Side-chain changes in a nanobody modelled against a BACON domain-containing protein

The starting design was a 125-residue nanobody (VHH) that lay along the strands of a BACON domain-containing protein from Flavobacteriaceae. Every structure and outcome described here was computed, and none was measured.

Target sequence, possibly a single domain: MKKAHLILLIFTAILFSCSSEKVGDWDDNIELTQKEFQFTSSENSVIIKTNKEGWWINNVSLDGEMDYEETENSDGEFLIVVDEFTVEKISSKEIYVEMKSNPTNSDRVLKIGLQNGNYFDGVSITQSAK

Starting nanobody, numbered sequentially like the target: QVQLVESGGGLVQTGGSLRLSCAASGRTFSIKAMGWFRQAPGKEREFVSSISWSRGAKFYANSVKGRFTISRDNAKNTVYLQMNSLKAEDTAVYYCAAKDSNGIVSRRREDYDYWGQGTQVTVSS

Co-folded model of the target and the binder:
């Protein structure tokens, strides 16, 4: 009982520690290389890169107006097209973003949220006013 | 309170094209987004594409991106799915769906409130 109980406790503690997934304390399993982008008011594009795979895009919004939201784990592939922008996951580590010219007198901000398991991250692209 | 009627399904060879339509009637003022799902024999109903009503945001499943195009005509309360480069894997019953809660495009079938009866698409080699 004593040795078997101790071995079981150690093994159980290691398993729970290794399998514990808690909000706000997860390892970065996305590794975005850049999180902030600045565009002029003209049409522009960028390829956003990560060092890890297995993440998916879980939301897309322009100036706080959400166009896309995913509430469950997905396969991570993605294409959304709207008049102001296109967002496409073009590989396991790359997001293509295109923004059309900004005809307004206000900066506009495209936000793209990423998720992998319980880890969340995202990018912001600020496009200047005309 | 919203009725959806699909049309445009049929038999087509691999590499061919079809165009699906879905006309909404009834309380159509409440529609915020529409989309297409499909169900192959023995599989769960899966997301294909959706479009938001106000902004026209178009979202595609990976399996169809680059081959399928969703569009809408708000005046006719109709959504379209242009299907090109069809594969045997595209064989399914295609269902139109509509969402009245918000204009956020979603792949979750649970987010859609109204469903059509479906139209069969069969892709033969």
């Amino acid at each position: 009982m004593k040795k078997a109980h101790l071995i079981l406790l150690i093994f159980t503690a290691i398993l729970f520690s290794c399998s514990s997934e808690k909000v706000g304390d997860w390892d970065d399993n996305i590794e975005l290389t850049q999180k902030e982008f600045q565009f002029t008011s003209s049409e522009n594009s960028v390829i956003i890169k990560t060092n890890k795979e297995g993440w998916w895009i879980n939301n897309v919004s322009l100036d706080g107006e959400m166009d896309y939201e995913e509430t469950e784990n997905s396969d991570g592939e993605f294409l959304i097209v709207v008049d102001e922008f296109t967002v496409e996951k073009i590989s396991s580590k790359e997001i293509y973003v295109e923004m059309k010219s900004n005809p307004t007198n206000s900066d506009r901000v495209l936000k793209i949220g990423l998720q992998n398991g319980n880890y969340f991250d995202g990018v912001s692209i600020t496009q200047s006013a005309k | 309170q919203v009725q959806l009627v699909e049309s445009g399904g049929g038999l087509v060879q691999t590499g061919g094209s079809l165009r699906l339509s879905c006309a909404a009637s009834g309380r159509t003022f409440s529609i915020k987004a529409m989309g297409w799902f499909r169900q192959a024999p023995g599989k769960e109903r899966e997301f294909v594409s959706s479009i938001s009503w106000s902004r026209g945001a178009k979202f595609y499943a990976n399996s169809v991106k680059g081959r399928f195009t969703i569009s809408r005509d708000n005046a006719k309360n109709t959504v379209y799915l242009q299907m090109n480069s069809l594969k045997a894997e595209d064989t399914a019953v295609y269902y139109c769906a509509a969402k009245d809660s918000n204009g956020i495009v979603s792949r979750r079938r649970e987010d859609y409130d109204y469903w059509g009866q479906g139209t069969q698409v069969t892709v033969s080699s």

The binder's K58 (CDR2), Y60 (framework) and V105 (CDR3) formed backbone hydrogen bonds with target V81, L79 and D67, respectively. Its F59 lay against target Y68, F78 and L79, and its I104 against target M66, Y68 and E69. Binder R55, K65, R107 and R108 made salt bridges to the acidic surface. Below, changed residues are always the binder's.

1. A57→K with F59→I, both in CDR2, was predicted to be strongly deleterious. The variant could not be placed reliably. A57 had rested against target D67 and V82, where lysine may have lacked room, and isoleucine may have fitted poorly in place of the ring beside target Y68.

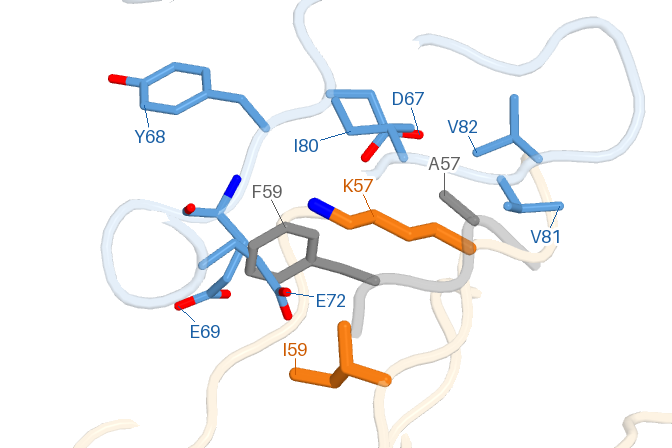
A57→K and F59→I near target D67, Y68 and V82, with old side chains gray, new ones orange and target residues blue. Throughout, dashed lines are the polar contacts of just the one model drawn; a bond that most other predictions lack is treated as absent in the text.

2. G56→T in CDR2 and G103→L in CDR3 together made binding much less likely, by the model. The glycines had only grazed target V81 and D67, respectively. No dependable pose emerged, perhaps because the added bulk crowded the interface or restricted a loop.

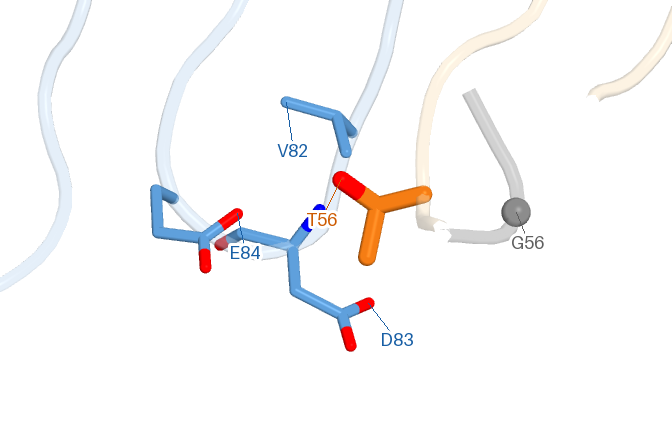
G56→T laid onto the earlier pose, near target V82, D83 and E84.

3. The predicted effect of G56→E with R108→V was positive, and this variant became the best design so far. E56 brushed target V81 as glycine had. In CDR3, V108 gave up arginine's salt bridge to target E72 and lightly touched target E70. That bridge was evidently dispensable, but the contacts did not explain the gain.

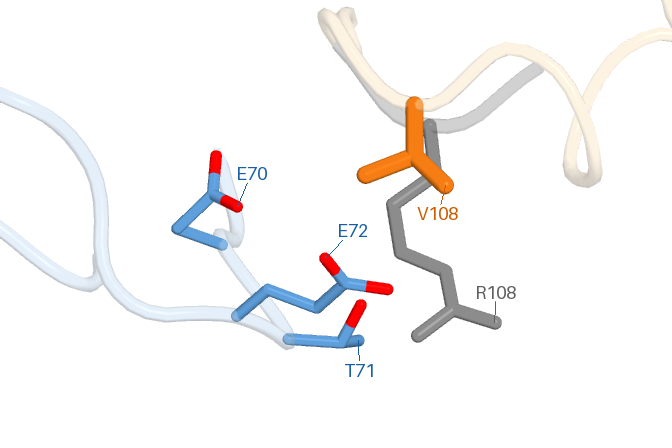
R108→V beside target E70, T71 and E72.

4. Combining I104→L and R107→V in CDR3 was predicted to be very harmful, and the binding mode became uncertain. R107 had hydrogen-bonded to target Y68 and the E77 backbone and formed a salt bridge with target E70, none of which valine's side chain could do. Leucine may also have fitted differently against target M66, Y68 and E69.

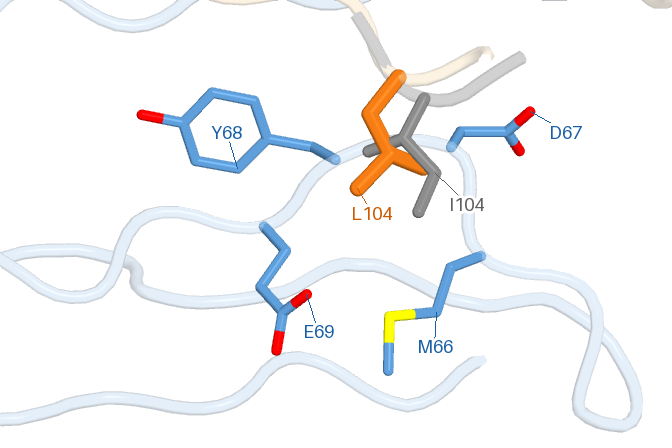
I104→L beside target M66, Y68 and E69.

5. With F59→Y and V105→M, the nanobody was far less likely to bind, by the model, and had no settled position. Both original residues had contacted target Y68. An added hydroxyl near target F78, L79 and I80, or a longer chain at binder position 105, may have disturbed this largely nonpolar patch.

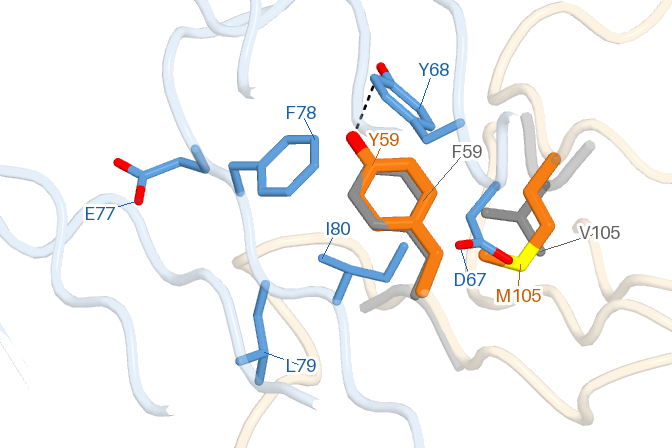
F59→Y and V105→M around target Y68, F78 and I80.

6. F59→L with R107→K was predicted to be beneficial and was carried forward in the new best design so far. L59 kept contact with target Y68 and F78 but left L79 and I80. K107 leaned on target Y68, without arginine's hydrogen bonds or its salt bridge to target E70. The two flexible chains may have accommodated the tyrosine better, although neither was tested alone.

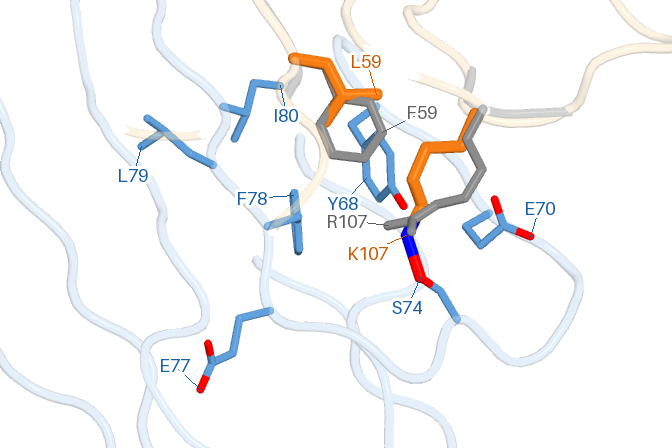
R107→K and F59→L around target Y68, E70 and F78.

7. The predicted effect of L59→F with V105→T was strongly negative. The model found no convincing arrangement. Threonine resembles valine in shape but would bring a hydroxyl to the contact with target Y68, and the restored phenylalanine may have been less suitable alongside binder K107.

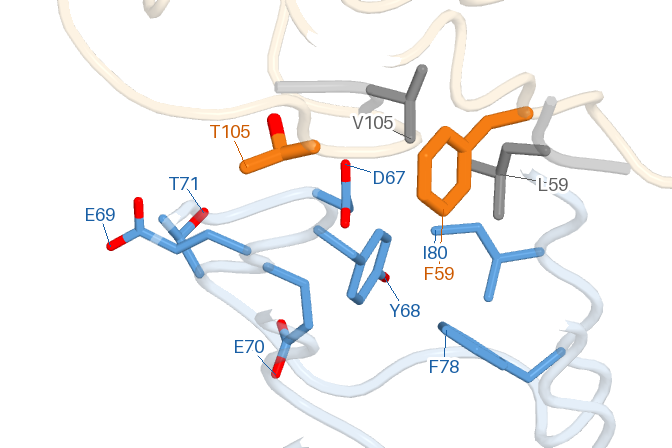
L59→F and V105→T near target D67, Y68 and F78.

8. S54→L with L59→A, both in CDR2, was predicted to be harmful. Position 54 had no stable target contact before or after. A59 lost leucine's contacts with target Y68 and F78 and merely skimmed L79 and I80, suggesting that it underfilled the patch. Binder V105 gained a backbone hydrogen bond to target E69, which did not compensate.

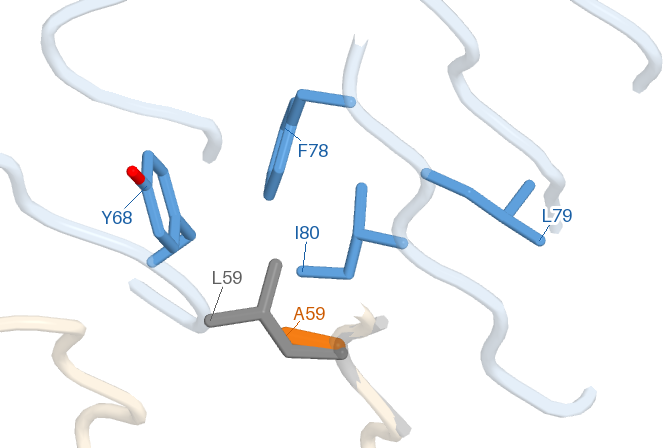
L59→A facing target Y68, F78, L79 and I80.

9. K58→T with K107→R left the design much less likely to bind, by the model, with no trustworthy pose. K58 had bonded to target V81 through its backbone, whose geometry a β-branched residue might alter. Arginine had been accommodated at position 107 earlier, though beside binder F59, so the cause remained open.

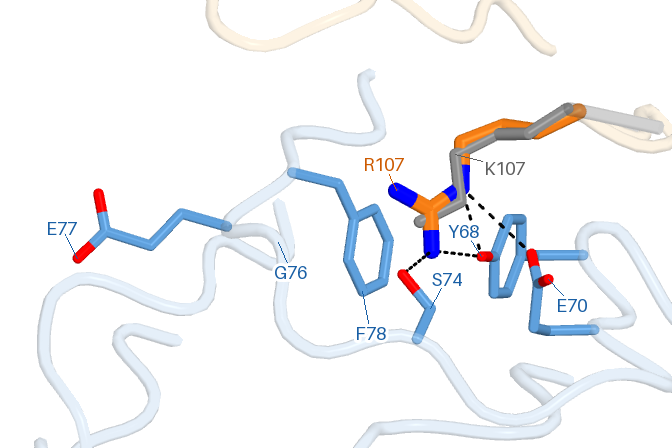
K107→R near target Y68, E70 and E77.

10. L59→P together with G103→A was predicted to be highly deleterious. The complex was left poorly defined. Proline would constrain the backbone between binder K58 and Y60, both hydrogen-bonded to the target strand, and could hardly replace leucine against target Y68 and F78. Alanine also added bulk near target D67.

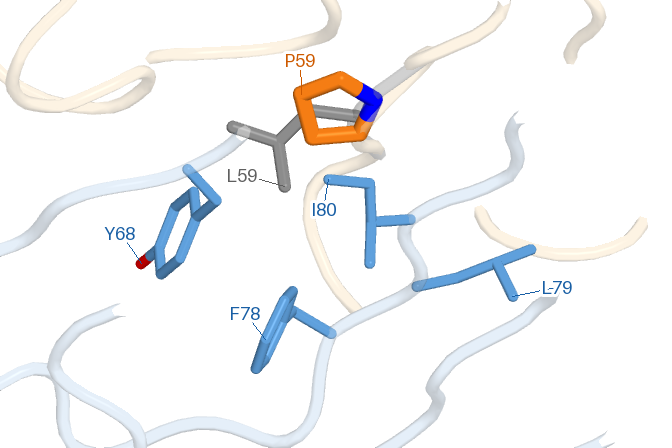
L59→P laid onto the earlier pose, near target Y68, F78 and L79.

11. For L59→F with K107→Y, the predicted effect was strongly negative. F59 reached target Y68, F78 and L79, but the nanobody shifted. Y107 abandoned lysine's contact with target Y68, lay against E70 and S74, and hydrogen-bonded to the backbone of target E72 and N73. These new contacts apparently came with a poorer overall fit.

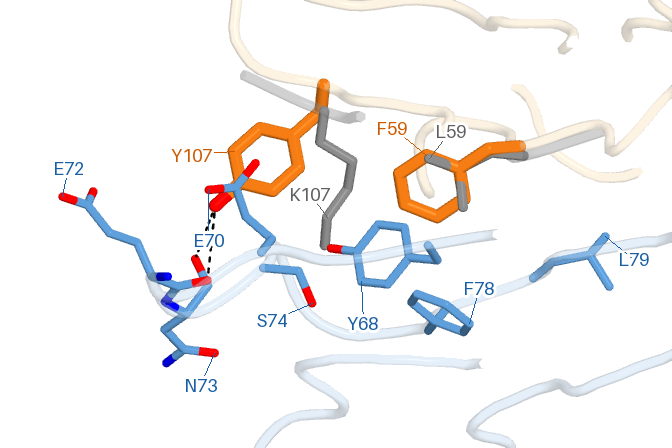
K107→Y and L59→F among target Y68, E70, S74 and F78.

12. K58→L with I104→W was predicted to be very harmful and yielded no credible placement. Tryptophan may have been too large for isoleucine's site against target M66, Y68 and E69. Leucine could in principle retain the backbone bond to target V81, but it removed a positive charge near an acidic surface.

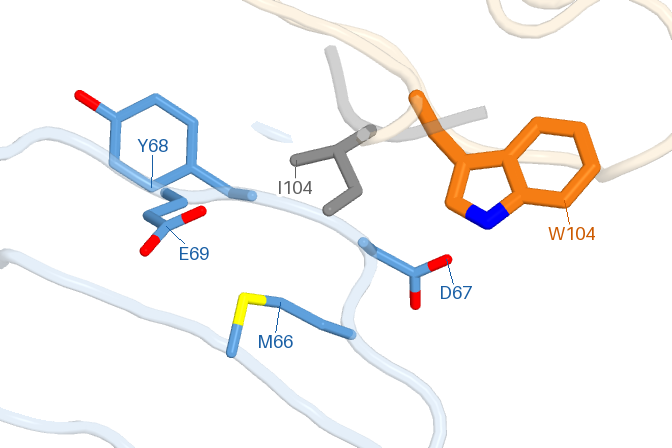
I104→W laid onto the earlier pose, beside target M66, Y68 and E69.

13. Binding became far less likely, by the model, after V105→R and K107→Q. The nanobody's position was unresolved. Both replaced residues had touched target Y68, and moving the positive charge from position 107 into valine's compact nonpolar site may have disrupted that packing.

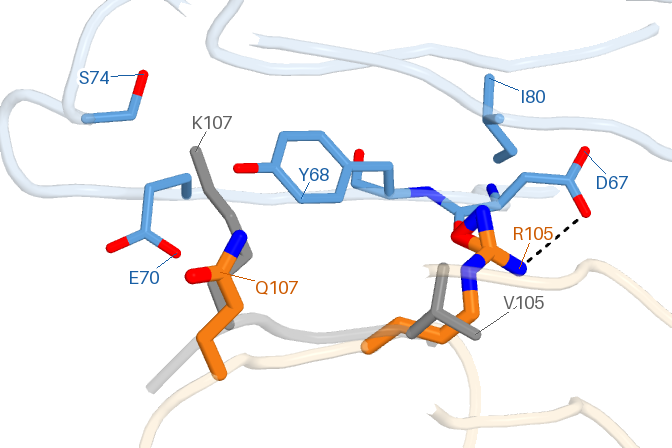
V105→R and K107→Q near target D67, Y68 and E70.

14. S54→T with K58→I was predicted to be strongly deleterious, leaving no reliable complex to inspect. S54 had lacked a consistent target contact, whereas K58 had paired with the backbone of target V81. All three variants that replaced K58 lost its charge and fared badly, but each carried a second change.

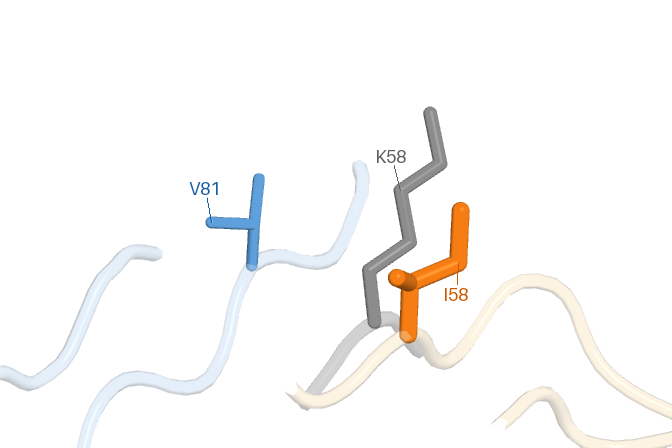
K58→I beside target V81.

15. The predicted effect of R55→K in CDR2 with V108→A was markedly negative, and the pose was uncertain. R55 had lain against target E65, D67 and V82 and formed salt bridges with D67 and E84. Lysine keeps the charge but may not span both carboxylates as a guanidinium group can. V108 had made only slight contact with target E70.

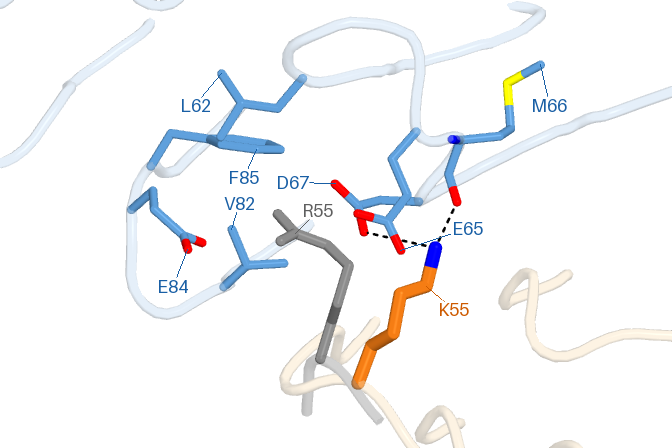
R55→K among target E65, D67, V82 and E84.

16. R55→L with A57→V was predicted to be severely harmful. No well-supported pose was obtained. Leucine could not form the salt bridges to target D67 and E84, and valine enlarged a residue already resting on target D67.

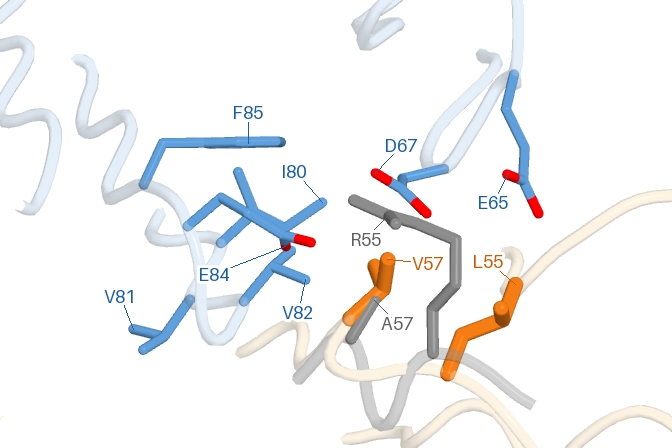
R55→L and A57→V laid onto the earlier pose, near target D67, V82 and E84.

17. The G103→S and V105→M variant was much less likely to bind, by the model. S103 still just reached target D67. M105 kept the backbone bond to target D67 and added one to E69, while its side chain contacted target I80 instead of Y68. Binder A57 gained contact with target V82. Losing the valine–tyrosine packing may have outweighed these additions, though serine's contribution was not isolated.

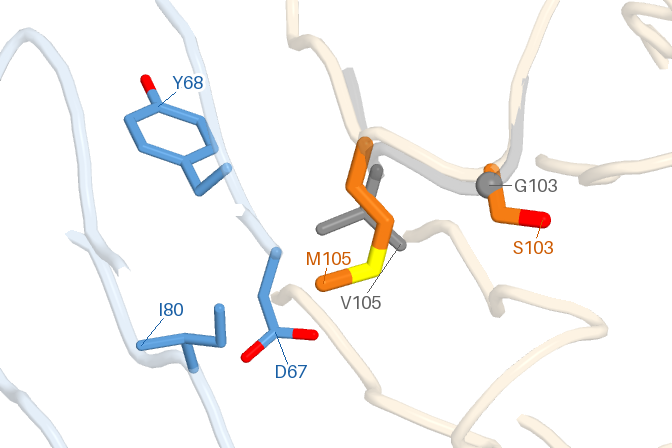
V105→M and G103→S near target D67, Y68 and I80.

The best design overall was variant 6, carrying G56→E, F59→L, R107→K and R108→V. It was far more likely to bind than the starting design, by the model, and its interface was predicted with moderate confidence.

Final sequence: QVQLVESGGGLVQTGGSLRLSCAASGRTFSIKAMGWFRQAPGKEREFVSSISWSREAKLYANSVKGRFTISRDNAKNTVYLQMNSLKAEDTAVYYCAAKDSNGIVSKVREDYDYWGQGTQVTVSS

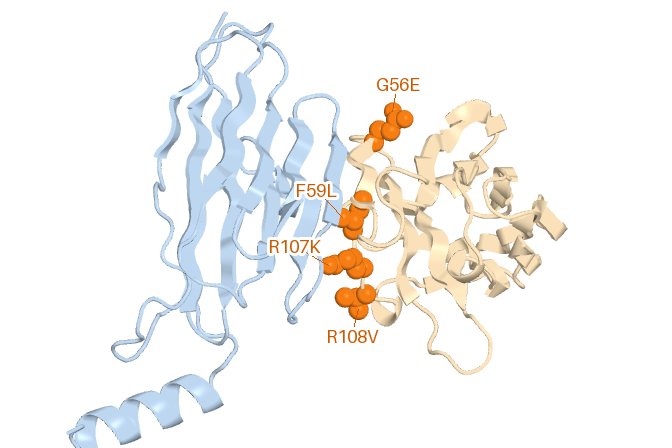
The whole final complex, with the target pale blue, the binder pale orange and side chains that differ from the start as orange spheres.

The predictions favored a binder that paired its backbone with the target's strands, through binder positions 58, 60 and 105, and surrounded target Y68 with moderately sized side chains. These were leucine at 59, isoleucine at 104, valine at 105 and lysine at 107. They also favored keeping binder R55 between target D67 and E84, lysine at 58, and the small A57 and G103 near target D67. In the framework, binder Y60 and N62 contacted target L79 and E77, and binder K65 formed a salt bridge with target E88, but these positions were never varied.

Salt bridges to target E70 and E72 were not required, and extra hydrogen bonds did not guarantee a better prediction. The results argued against alanine or proline at binder position 59, more bulk at 57, 103 or 104, and longer or polar residues at 105. Because all changes came in pairs, these preferences for individual positions remain inferences.